# Reading an antibody interface, swap by swap

The target is a T9SS C-terminal target domain-containing protein from a candidate division Zixibacteria bacterium, possibly just one domain of it: MAESFRLSASPNPFNPATAVGYRLPAPGHVSLRVYDTAGREVKTLVDGWKEAGSHEAIFDGSGLASGVYLVRMEAGAFTATRKMVLLK

The starting binder is an antibody Fv: VH: QVQLVESGGGLVQPGRSLRLSCAASGFTLSSYDMHWVRQVPGKGLEWVSGIRKTGGAAVYADFVKGRFTIARDNAKNSLFLQMNSLRAEDTALYYCAKEEPLRGDLAFAMDVWGQGTTVTVSS VL: AIQMTQSPSSLSASVGDRVTITCRTSQTISVNLNWYQQKPGKAPKLLIYDISKLYSGVPSRFSGSGYGTDFTLTISSLQPEDFATYFCQQSEMTPYAFGQGTKVEIK

Predicted complex (target, then binder):
């Protein structure tokens, strides 16, 4: 159990899609949700049980306006927020 | 109307244990993420531990090193901090605090604090 | 964990002065940078959340700003009740962290 939690997005800025990478040190339930700057949820990327290790989920902004989006990860007691910039 | 009251502090010898309590009134404690924060007199604030409203998962500052356990008892509407293997550097005023979501699921801050309970670890 | 460094550690100022306190973070913070005020013998009080938003009941002379890793609390015209210690805090990522504090003293 030497691995730590991680949350990242690449590319950033992105057009029209980015890979949201996350890592779990142990198996567990993960919630990965994307919001606009007003706090409105625009997409759920992950809501389910995942194995330990590195994972990836695609955020596709094709139907969304250019701007700032925020991805929030919740996995047990771990929480993190990261900014993603969509430039169409 | 919303209030947090800490208790259980005192003078203890190094290596011993102490259990802090935090009684909540005016709100349901299990509906919020809850935290312990400590402060050495005349010094800054140090975040110690938090417990999630959902599932009760806990997170700890690195300096805890498995010595402390945060827990809650919903029937008593109370938060606890079990502190084992106490050291002189654990001497501090211990606050409990309620976390409020202030902009949906994005902005969070500790909006309600107790008055604190003092822990002194000394031979 | 995200490291939080405030500057200055202390300052002396007169009533009516403009006061600026900075907080530098070891990682980018997008939303969850907060500021607290603490008077001697009292619990901390929330002043600013979400980098720049005033908590309920906080006077408009307080303001927050910043981007990336550099954040600022400003008191536009210092009042007698503002002599206190100020802390930045991040709730962007667990474990949470506070800055070491900035004491604002009367000159």
């Amino acid at each position: 159990m030497a691995e730590s939690f991680r949350l990242s997005a690449s590319p950033n800025p992105f057009n029209p899609a980015t890979a949201v990478g996350y890592r779990l040190p142990a198996p567990g339930h993960v919630s990965l949700r994307v919001y606009d700057t007003a706090g409105r949820e625009v997409k759920t990327l992950v809501d389910g049980w995942k194995e330990a290790g590195s994972h990836e989920a695609i955020f596709d902004g094709s139907g969304l306006a250019s701007g700032v989006y925020l991805v929030r990860m919740e996995a047990g007691a771990f929480t993190a927020t990261r900014k993603m910039v969509l430039l169409k | 109307q919303v209030q947090l009251v800490e208790s259980g502090g005192g003078l203890v010898q190094p290596g011993r244990s102490l259990r802090l309590s935090c009684a909540a009134s005016g709100f349901t404690l299990s509906s919020y993420d809850m935290h312990w924060v400590r402060q050495v007199p005349g010094k800054g604030l140090e975040w110690v531990s938090g417990i999630r409203k959902t599932g009760g998962a806990a997170v700890y500052a690195d300096f805890v090193k498995g010595r402390f356990t945060i827990a809650r008892d919903n029937a008593k509407n109370s938060l606890f901090l079990q502190m084992n293997s106490l050291r002189a550097e654990d001497t501090a005023l211990y606050y409990c605090a309620k976390e409020e979501p202030l902009r949906g699921d994005l902005a969070f801050a500790m909006d309600v604090w107790g008055q604190g309970t003092t822990v002194t670890v000394s031979s | 964990a995200i490291q939080m460094t405030q500057s200055p550690s202390s300052l002396s100022a007169s009533v009516g002065d403009r006061v600026t306190i900075t907080c530098r973070t070891s990682q980018t913070i997008s939303v969850n940078l907060n500021w607290y005020q603490q008077k001697p013998g009292k619990a901390p009080k929330l002043l600013i959340y979400d980098i720049s938003k005033l908590y309920s009941g906080v006077p408009s002379r307080f303001s927050g700003s910043g981007y990336g890793t550099d954040f600022t609390l400003t008191i536009s015209s210092l009042q007698p009740e503002d002599f206190a210690t100020y802390f930045c805090q991040q709730s962007e990522m667990t474990p949470y962290a506070f800055g070491q504090g900035t004491k604002v003293e009367i000159k």

The site comprises the target's strand residues Tyr35, Leu70, Arg72, Glu74 and Phe78 through Lys83, with loop residues Thr37 to Gly39, Gly76 and Ala77. Numbering is sequential along each chain. Binder residues are labelled heavy-chain or light-chain, and the incumbent is the best design so far. All structures and binding outcomes here are computed, not measured.

## 1. Heavy-chain Asp105 to Val

Q: In CDR-H3, heavy-chain Asp105 hydrogen-bonds to and rests against target Tyr35. What is the expected effect of Val on binding?

A: Essentially none is expected, and the starting design stays. Val keeps the Tyr35 contact without the hydrogen bond, suggesting that bond is dispensable.

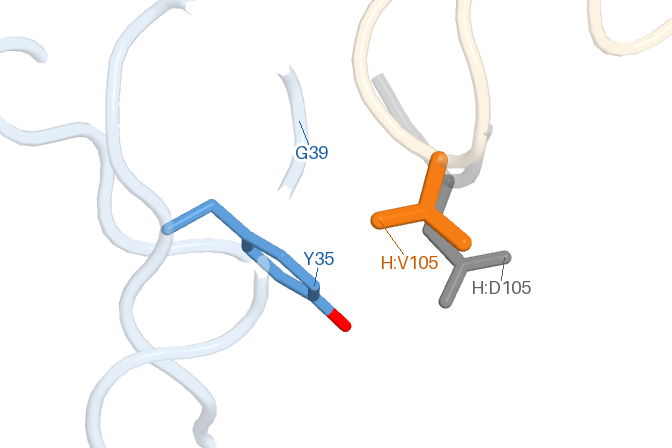
Heavy-chain Asp105 to Val near Tyr35 and Gly39, with the old side chain gray, the new one orange and target residues blue. The close-ups each come from a single predicted structure, whose polar contacts are dashed; only those that persist from model to model count as bonds in the text.

## 2. Light-chain Ser30 to Thr and Met93 to Glu

Q: Light-chain Ser30 in CDR-L1 grazes target Leu70, Thr81 and Lys83, while Met93 in CDR-L3 lies against target Phe78 and Ala80. How does affinity respond to Thr and Glu?

A: Predicted affinity increases, making this the incumbent. Thr30 settles against target Leu70, Arg82 and Lys83. Glu93 retains methionine's contacts and adds a salt bridge to Arg82. Either swap could be responsible.

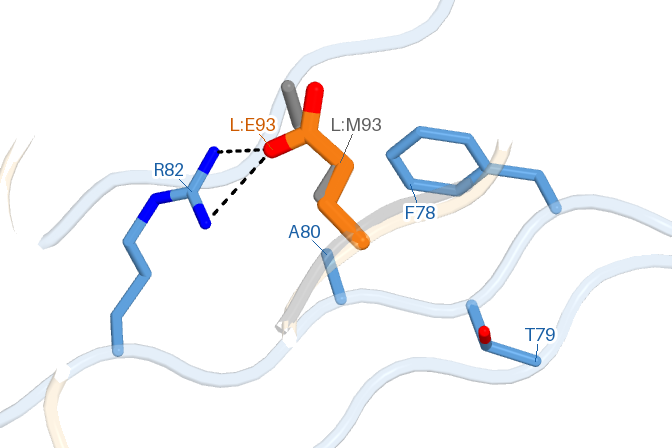
Light-chain Met93 to Glu beside target Phe78, Ala80 and Arg82.

## 3. Heavy-chain Asp105 to Phe

Q: Heavy-chain Asp105 still bonds to target Tyr35. With Phe here, does the design keep, gain or lose binding?

A: It is predicted to keep it, and the incumbent stands. Phe makes no lasting target contact, so this position appears to contribute little.

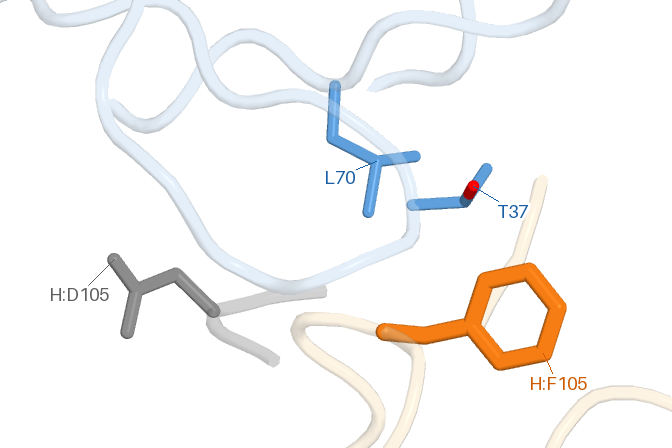
Heavy-chain Asp105 to Phe near target Thr37 and Leu70, with the old binder laid onto the new pose.

## 4. Heavy-chain Arg52 to Gly and Val59 to Pro, light-chain Glu92 to Asp and Thr94 to Arg

Q: In CDR-H2, heavy-chain Arg52 salt-bridges target Glu74, and Val59 touches target Ala77. Light-chain Glu92 and Thr94 hydrogen-bond to the target backbone at Ala77, Thr79 and Thr81. Would these swaps help or hurt?

A: They hurt predicted binding badly, so the incumbent stays. No reliable pose emerges. Gly cannot form the salt bridge and Arg94 might crowd the strand, but no single swap can be blamed.

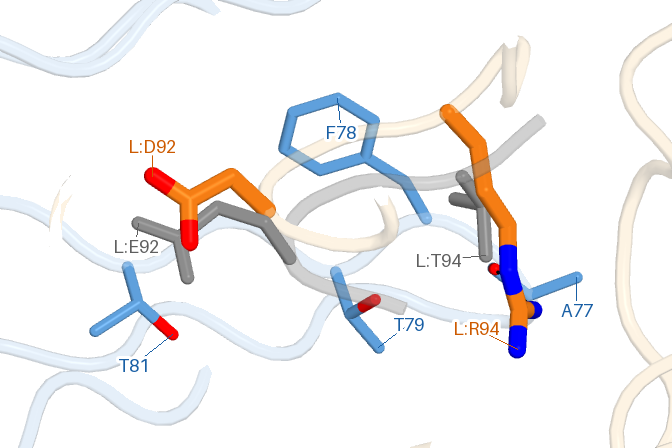
Light-chain Thr94 to Arg and Glu92 to Asp along target Ala77, Phe78, Thr79 and Thr81.

## 5. Heavy-chain Phe108 to Tyr

Q: Heavy-chain Phe108 in CDR-H3 leans on target Arg72. What should Tyr do to binding?

A: It is expected to diminish binding greatly, and is dropped. The complex has no dependable placement. Tyr adds only a hydroxyl, which may find too little room or no polar partner.

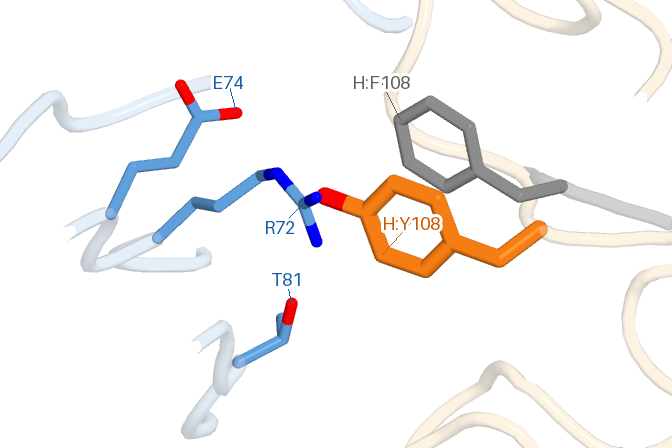
Heavy-chain Phe108 to Tyr near target Arg72, Glu74 and Thr81, overlaid on the earlier pose.

## 6. Heavy-chain Phe108 to Leu

Q: How does affinity change if heavy-chain Phe108, against target Arg72, becomes Leu instead?

A: Computed affinity increases, giving a new incumbent. Leu only brushes Arg72, while heavy-chain Arg52 gains contact with target Thr79 and heavy-chain Asp105 leaves target Tyr35. The contacts offer no clear explanation, though a smaller side chain may relieve crowding.

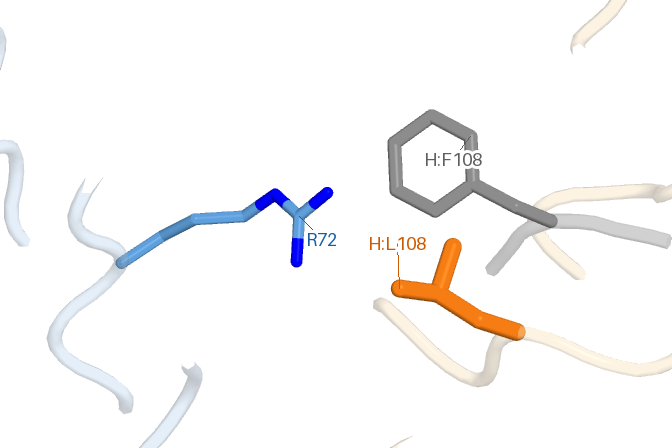
Heavy-chain Phe108 to Leu beside target Arg72.

## 7. Heavy-chain Arg52 to Lys

Q: Heavy-chain Arg52 pairs with target Glu74 and touches Thr79, close to the like-charged Arg72. Is Lys likely to keep, gain or lose binding?

A: It is predicted to lose heavily, with no trustworthy pose, and the incumbent holds. Charge alone seems insufficient: arginine's reach and broad hydrogen-bonding tip probably matter.

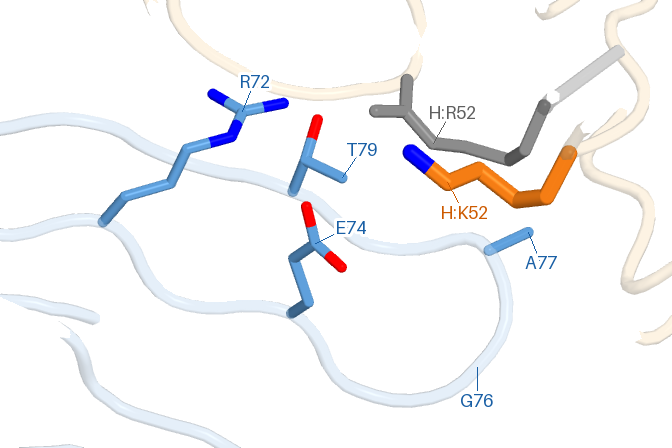
Heavy-chain Arg52 to Lys among target Arg72, Glu74, Gly76 and Thr79.

## 8. Heavy-chain Leu106 to Tyr and light-chain Glu93 to Tyr

Q: Heavy-chain Leu106 in CDR-H3 contacts target Tyr35 and Leu70. Light-chain Glu93 touches target Ala80 and pairs with Arg82. Would tyrosines help or hurt?

A: They hurt the modelled interaction severely and are discarded. The pose becomes uncertain. Added bulk, the missing negative charge or both could be the cause.

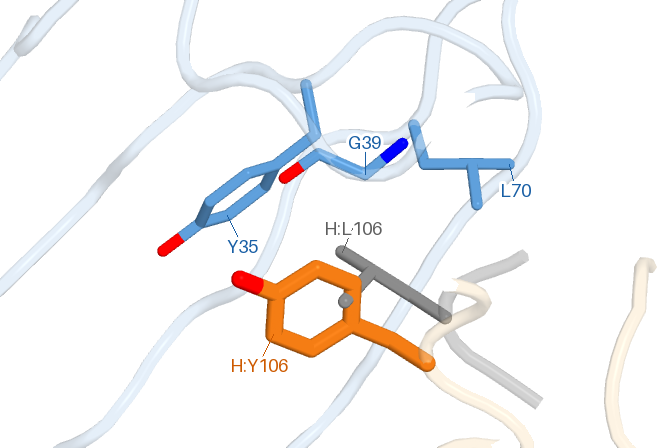
Heavy-chain Leu106 to Tyr near target Tyr35, Gly39 and Leu70, overlaid on the earlier pose.

## 9. Light-chain Thr94 to Met

Q: Light-chain Thr94 hydrogen-bonds to the backbone of target Ala77 and Thr79. What effect is expected from Met?

A: Binding is expected to fall sharply, so Thr stays. No convincing pose forms. Met is longer and lacks a hydroxyl, suggesting that this strand edge needs a small polar neighbour.

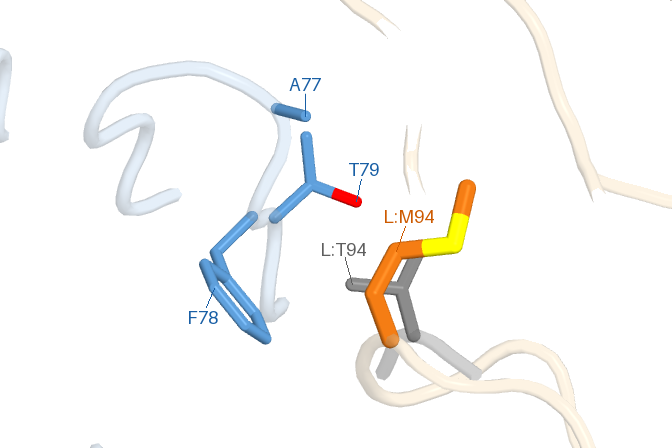
Light-chain Thr94 to Met beside target Ala77, Phe78 and Thr79.

## 10. Heavy-chain Ala57 to Ser, Leu106 to Phe and Leu108 to Ile, light-chain Glu93 to Tyr

Q: Heavy-chain Ala57, Leu106 and Leu108 meet target Ala77, Tyr35 with Leu70, and (faintly) Arg72, respectively. Light-chain Glu93 pairs with target Arg82. What happens to affinity?

A: Predicted affinity decreases steeply, and the incumbent remains. The antibody lands elsewhere, with heavy-chain Phe106 on target Arg6, Gly21, Tyr22 and Ser54, and Ile108 on target Ser10. Together the swaps apparently spoil the original fit.

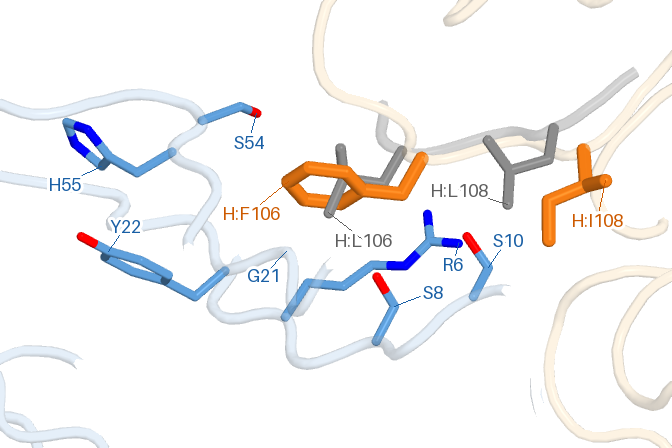
Heavy-chain Leu106 to Phe and Leu108 to Ile near target Arg6, Ser10, Tyr22 and Ser54, with the old binder laid onto the new pose.

## 11. Heavy-chain Ala58 to Thr and Gly104 to Ala, light-chain Val31 to Ile and Asn32 to Leu

Q: Heavy-chain Ala58 skims target Ala77, and Gly104 skims target Ala38 and Gly39. In CDR-L1, light-chain Val31 contacts target Leu70, and Asn32 grazes target Thr81. Is binding kept, gained or lost?

A: A gain is predicted, and this becomes the incumbent. Light-chain Ile31 now rests on target Lys83 and Leu32 on target Thr81, while both heavy-chain positions remain peripheral. Nonpolar packing along the strand plausibly helps, though no swap is tested alone.

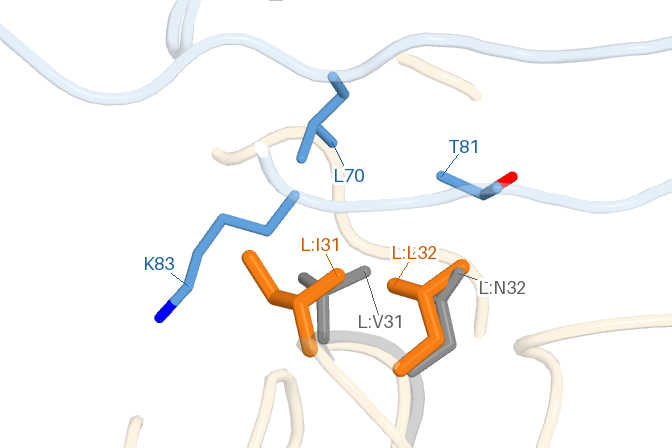
Light-chain Val31 to Ile and Asn32 to Leu near target Leu70, Thr81 and Lys83.

## 12. Heavy-chain Arg52 to Met, Leu106 to Phe and Leu108 to Val, light-chain Leu32 to Phe

Q: Heavy-chain Arg52 pairs with target Glu74, Leu106 touches target Tyr35, and Leu108 skirts target Arg72 and Thr81. Light-chain Leu32 sits on Thr81. Do these replacements help or hurt?

A: They hurt greatly in the prediction and are set aside. The binder finds no settled position. Losing the salt bridge could suffice, but the other swaps may contribute.

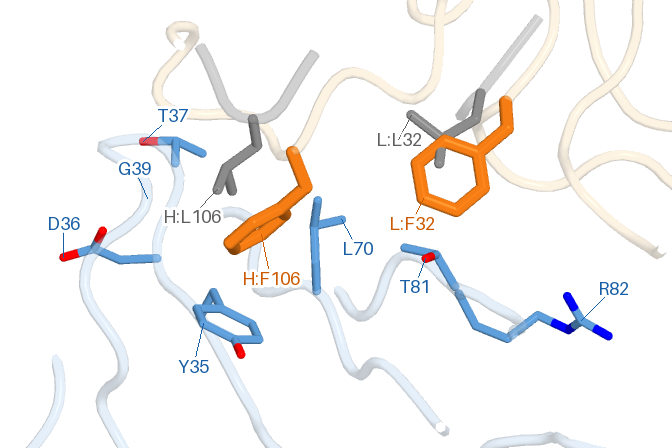
Heavy-chain Leu106 to Phe and light-chain Leu32 to Phe near target Tyr35, Leu70 and Thr81, overlaid on the earlier pose.

## 13. Light-chain Glu93 to Met

Q: Light-chain Glu93 lies against target Phe78 and Ala80 and pairs with Arg82. What is expected from restoring Met?

A: Binding is expected to diminish, so Glu stays. Met preserves the packing but loses the salt bridge. This lone swap suggests that the charge is useful, and that it contributed to design 2.

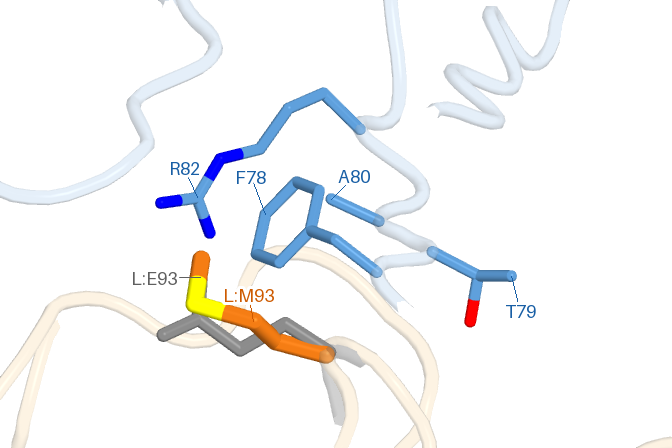
Light-chain Glu93 to Met beside target Phe78, Ala80 and Arg82.

## 14. Heavy-chain Arg52 to Lys and light-chain Glu93 to His

Q: Heavy-chain Arg52 and light-chain Glu93 salt-bridge target Glu74 and Arg82, respectively. How does affinity fare with Lys and His?

A: Modelled affinity drops drastically, leaving the incumbent in place. No credible pose appears. Lys52 alone does similar damage in design 7, so the role of His is unresolved.

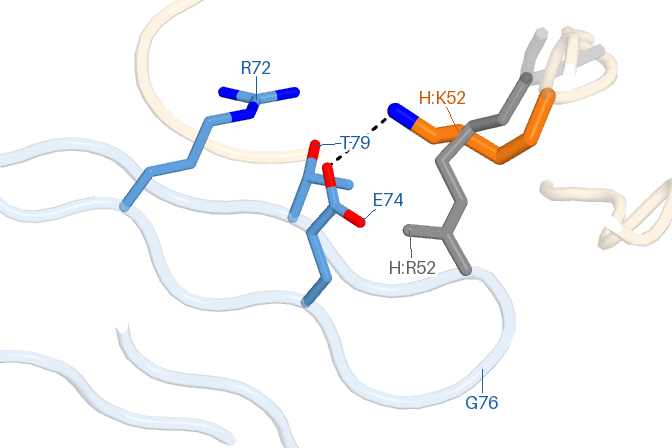
Heavy-chain Arg52 to Lys near target Arg72, Glu74, Gly76 and Thr79.

## 15. Heavy-chain Leu102 to Val

Q: Heavy-chain Leu102 in CDR-H3 touches target Tyr35. Would Val keep, gain or lose binding?

A: Binding is predicted to hold about level, and Leu is retained. The shorter Val has no consistent target contact, implying that this one adds little.

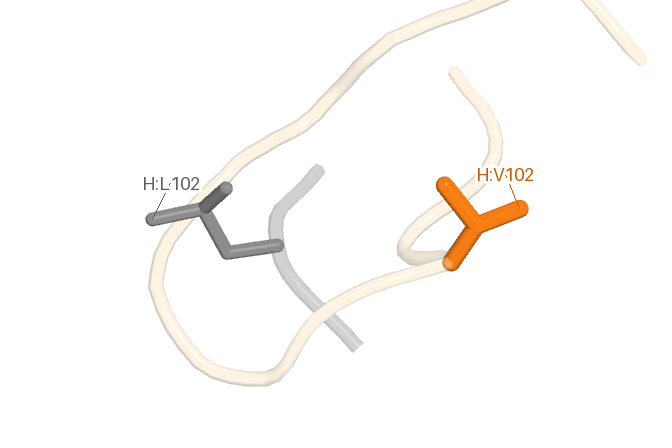
Heavy-chain Leu102 to Val, with the old binder laid onto the new pose and no target residue close enough to draw.

## 16. Heavy-chain Arg52 to Lys, light-chain Ile31 to Val, Leu32 to Phe and Glu92 to Arg

Q: Heavy-chain Arg52 pairs with target Glu74. Light-chain Ile31 and Leu32 cover target Lys83 and Thr81, while Glu92 bonds backbone to backbone with Thr81 and now salt-bridges Arg82. Help or hurt?

A: The swaps hurt predicted binding severely, and none is kept. The placement is unreliable. Lys52 is again a suspect, and light-chain Arg92 may repel target Arg82.

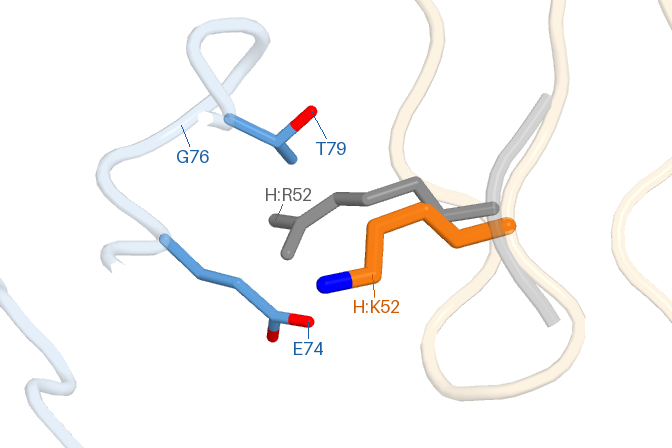
Heavy-chain Arg52 to Lys near target Glu74, Gly76 and Thr79, overlaid on the earlier pose.

## 17. Heavy-chain Asp33 to Asn, Leu102 to Pro and Asp105 to Glu, light-chain Glu92 to Asn

Q: Heavy-chain Asp33 in CDR-H1 has no regular target contact, Leu102 touches target Tyr35, and Asp105 grazes target Thr37. Light-chain Glu92 engages target Thr81 and Arg82. What effect is expected?

A: A large loss of binding is expected, and the incumbent stays. No clear pose results. Light-chain Asn92 cannot form a salt bridge and proline may distort CDR-H3, but the causes cannot be separated.

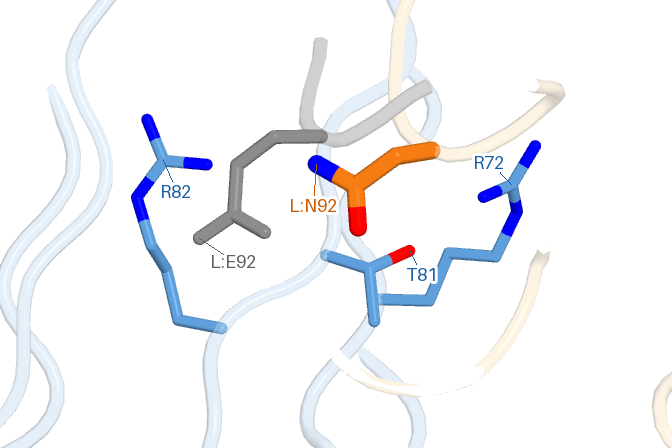
Light-chain Glu92 to Asn near target Arg72, Thr81 and Arg82.

## What this target wants

Design 11 is the overall best, with a confidently modelled interface and far better predicted binding than the start. It carries heavy-chain Thr58, Ala104 and Leu108, and light-chain Thr30, Ile31, Leu32 and Glu93.

Its sequence is: VH: QVQLVESGGGLVQPGRSLRLSCAASGFTLSSYDMHWVRQVPGKGLEWVSGIRKTGGATVYADFVKGRFTIARDNAKNSLFLQMNSLRAEDTALYYCAKEEPLRADLALAMDVWGQGTTVTVSS VL: AIQMTQSPSSLSASVGDRVTITCRTSQTITILLNWYQQKPGKAPKLLIYDISKLYSGVPSRFSGSGYGTDFTLTISSLQPEDFATYFCQQSEETPYAFGQGTKVEIK

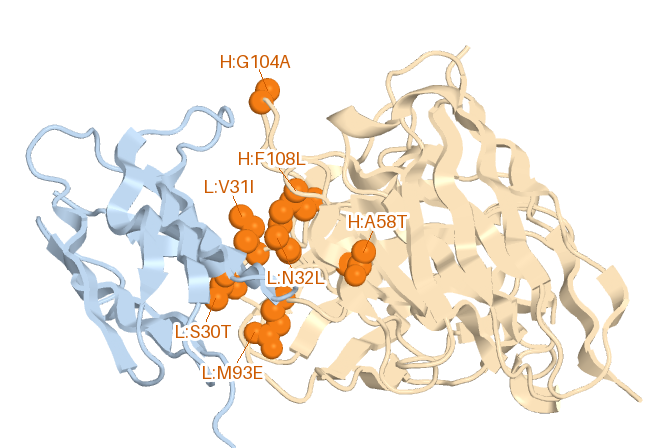
The final complex, with the target pale blue, the binder pale orange and side chains that differ from the start as orange spheres.

The predictions favor arginine at heavy-chain 52 for target Glu74, threonine at light-chain 94 for the backbone of target Ala77 and Thr79, and glutamate at light-chain 93 for target Arg82. They prefer leucine to an aromatic ring at heavy-chain 108, near target Arg72.

With evidence only from combined swaps, they also favor light-chain Thr30, Ile31 and Leu32 along target Lys83 and Thr81, keeping light-chain Glu92 beside Arg82, and keeping heavy-chain Leu106 on target Tyr35. Heavy-chain 105 tolerates Val or Phe, and heavy-chain 102 tolerates Val.

The clearest things to avoid are lysine at heavy-chain 52, tyrosine at heavy-chain 108, and methionine at light-chain 94 or, less severely, 93.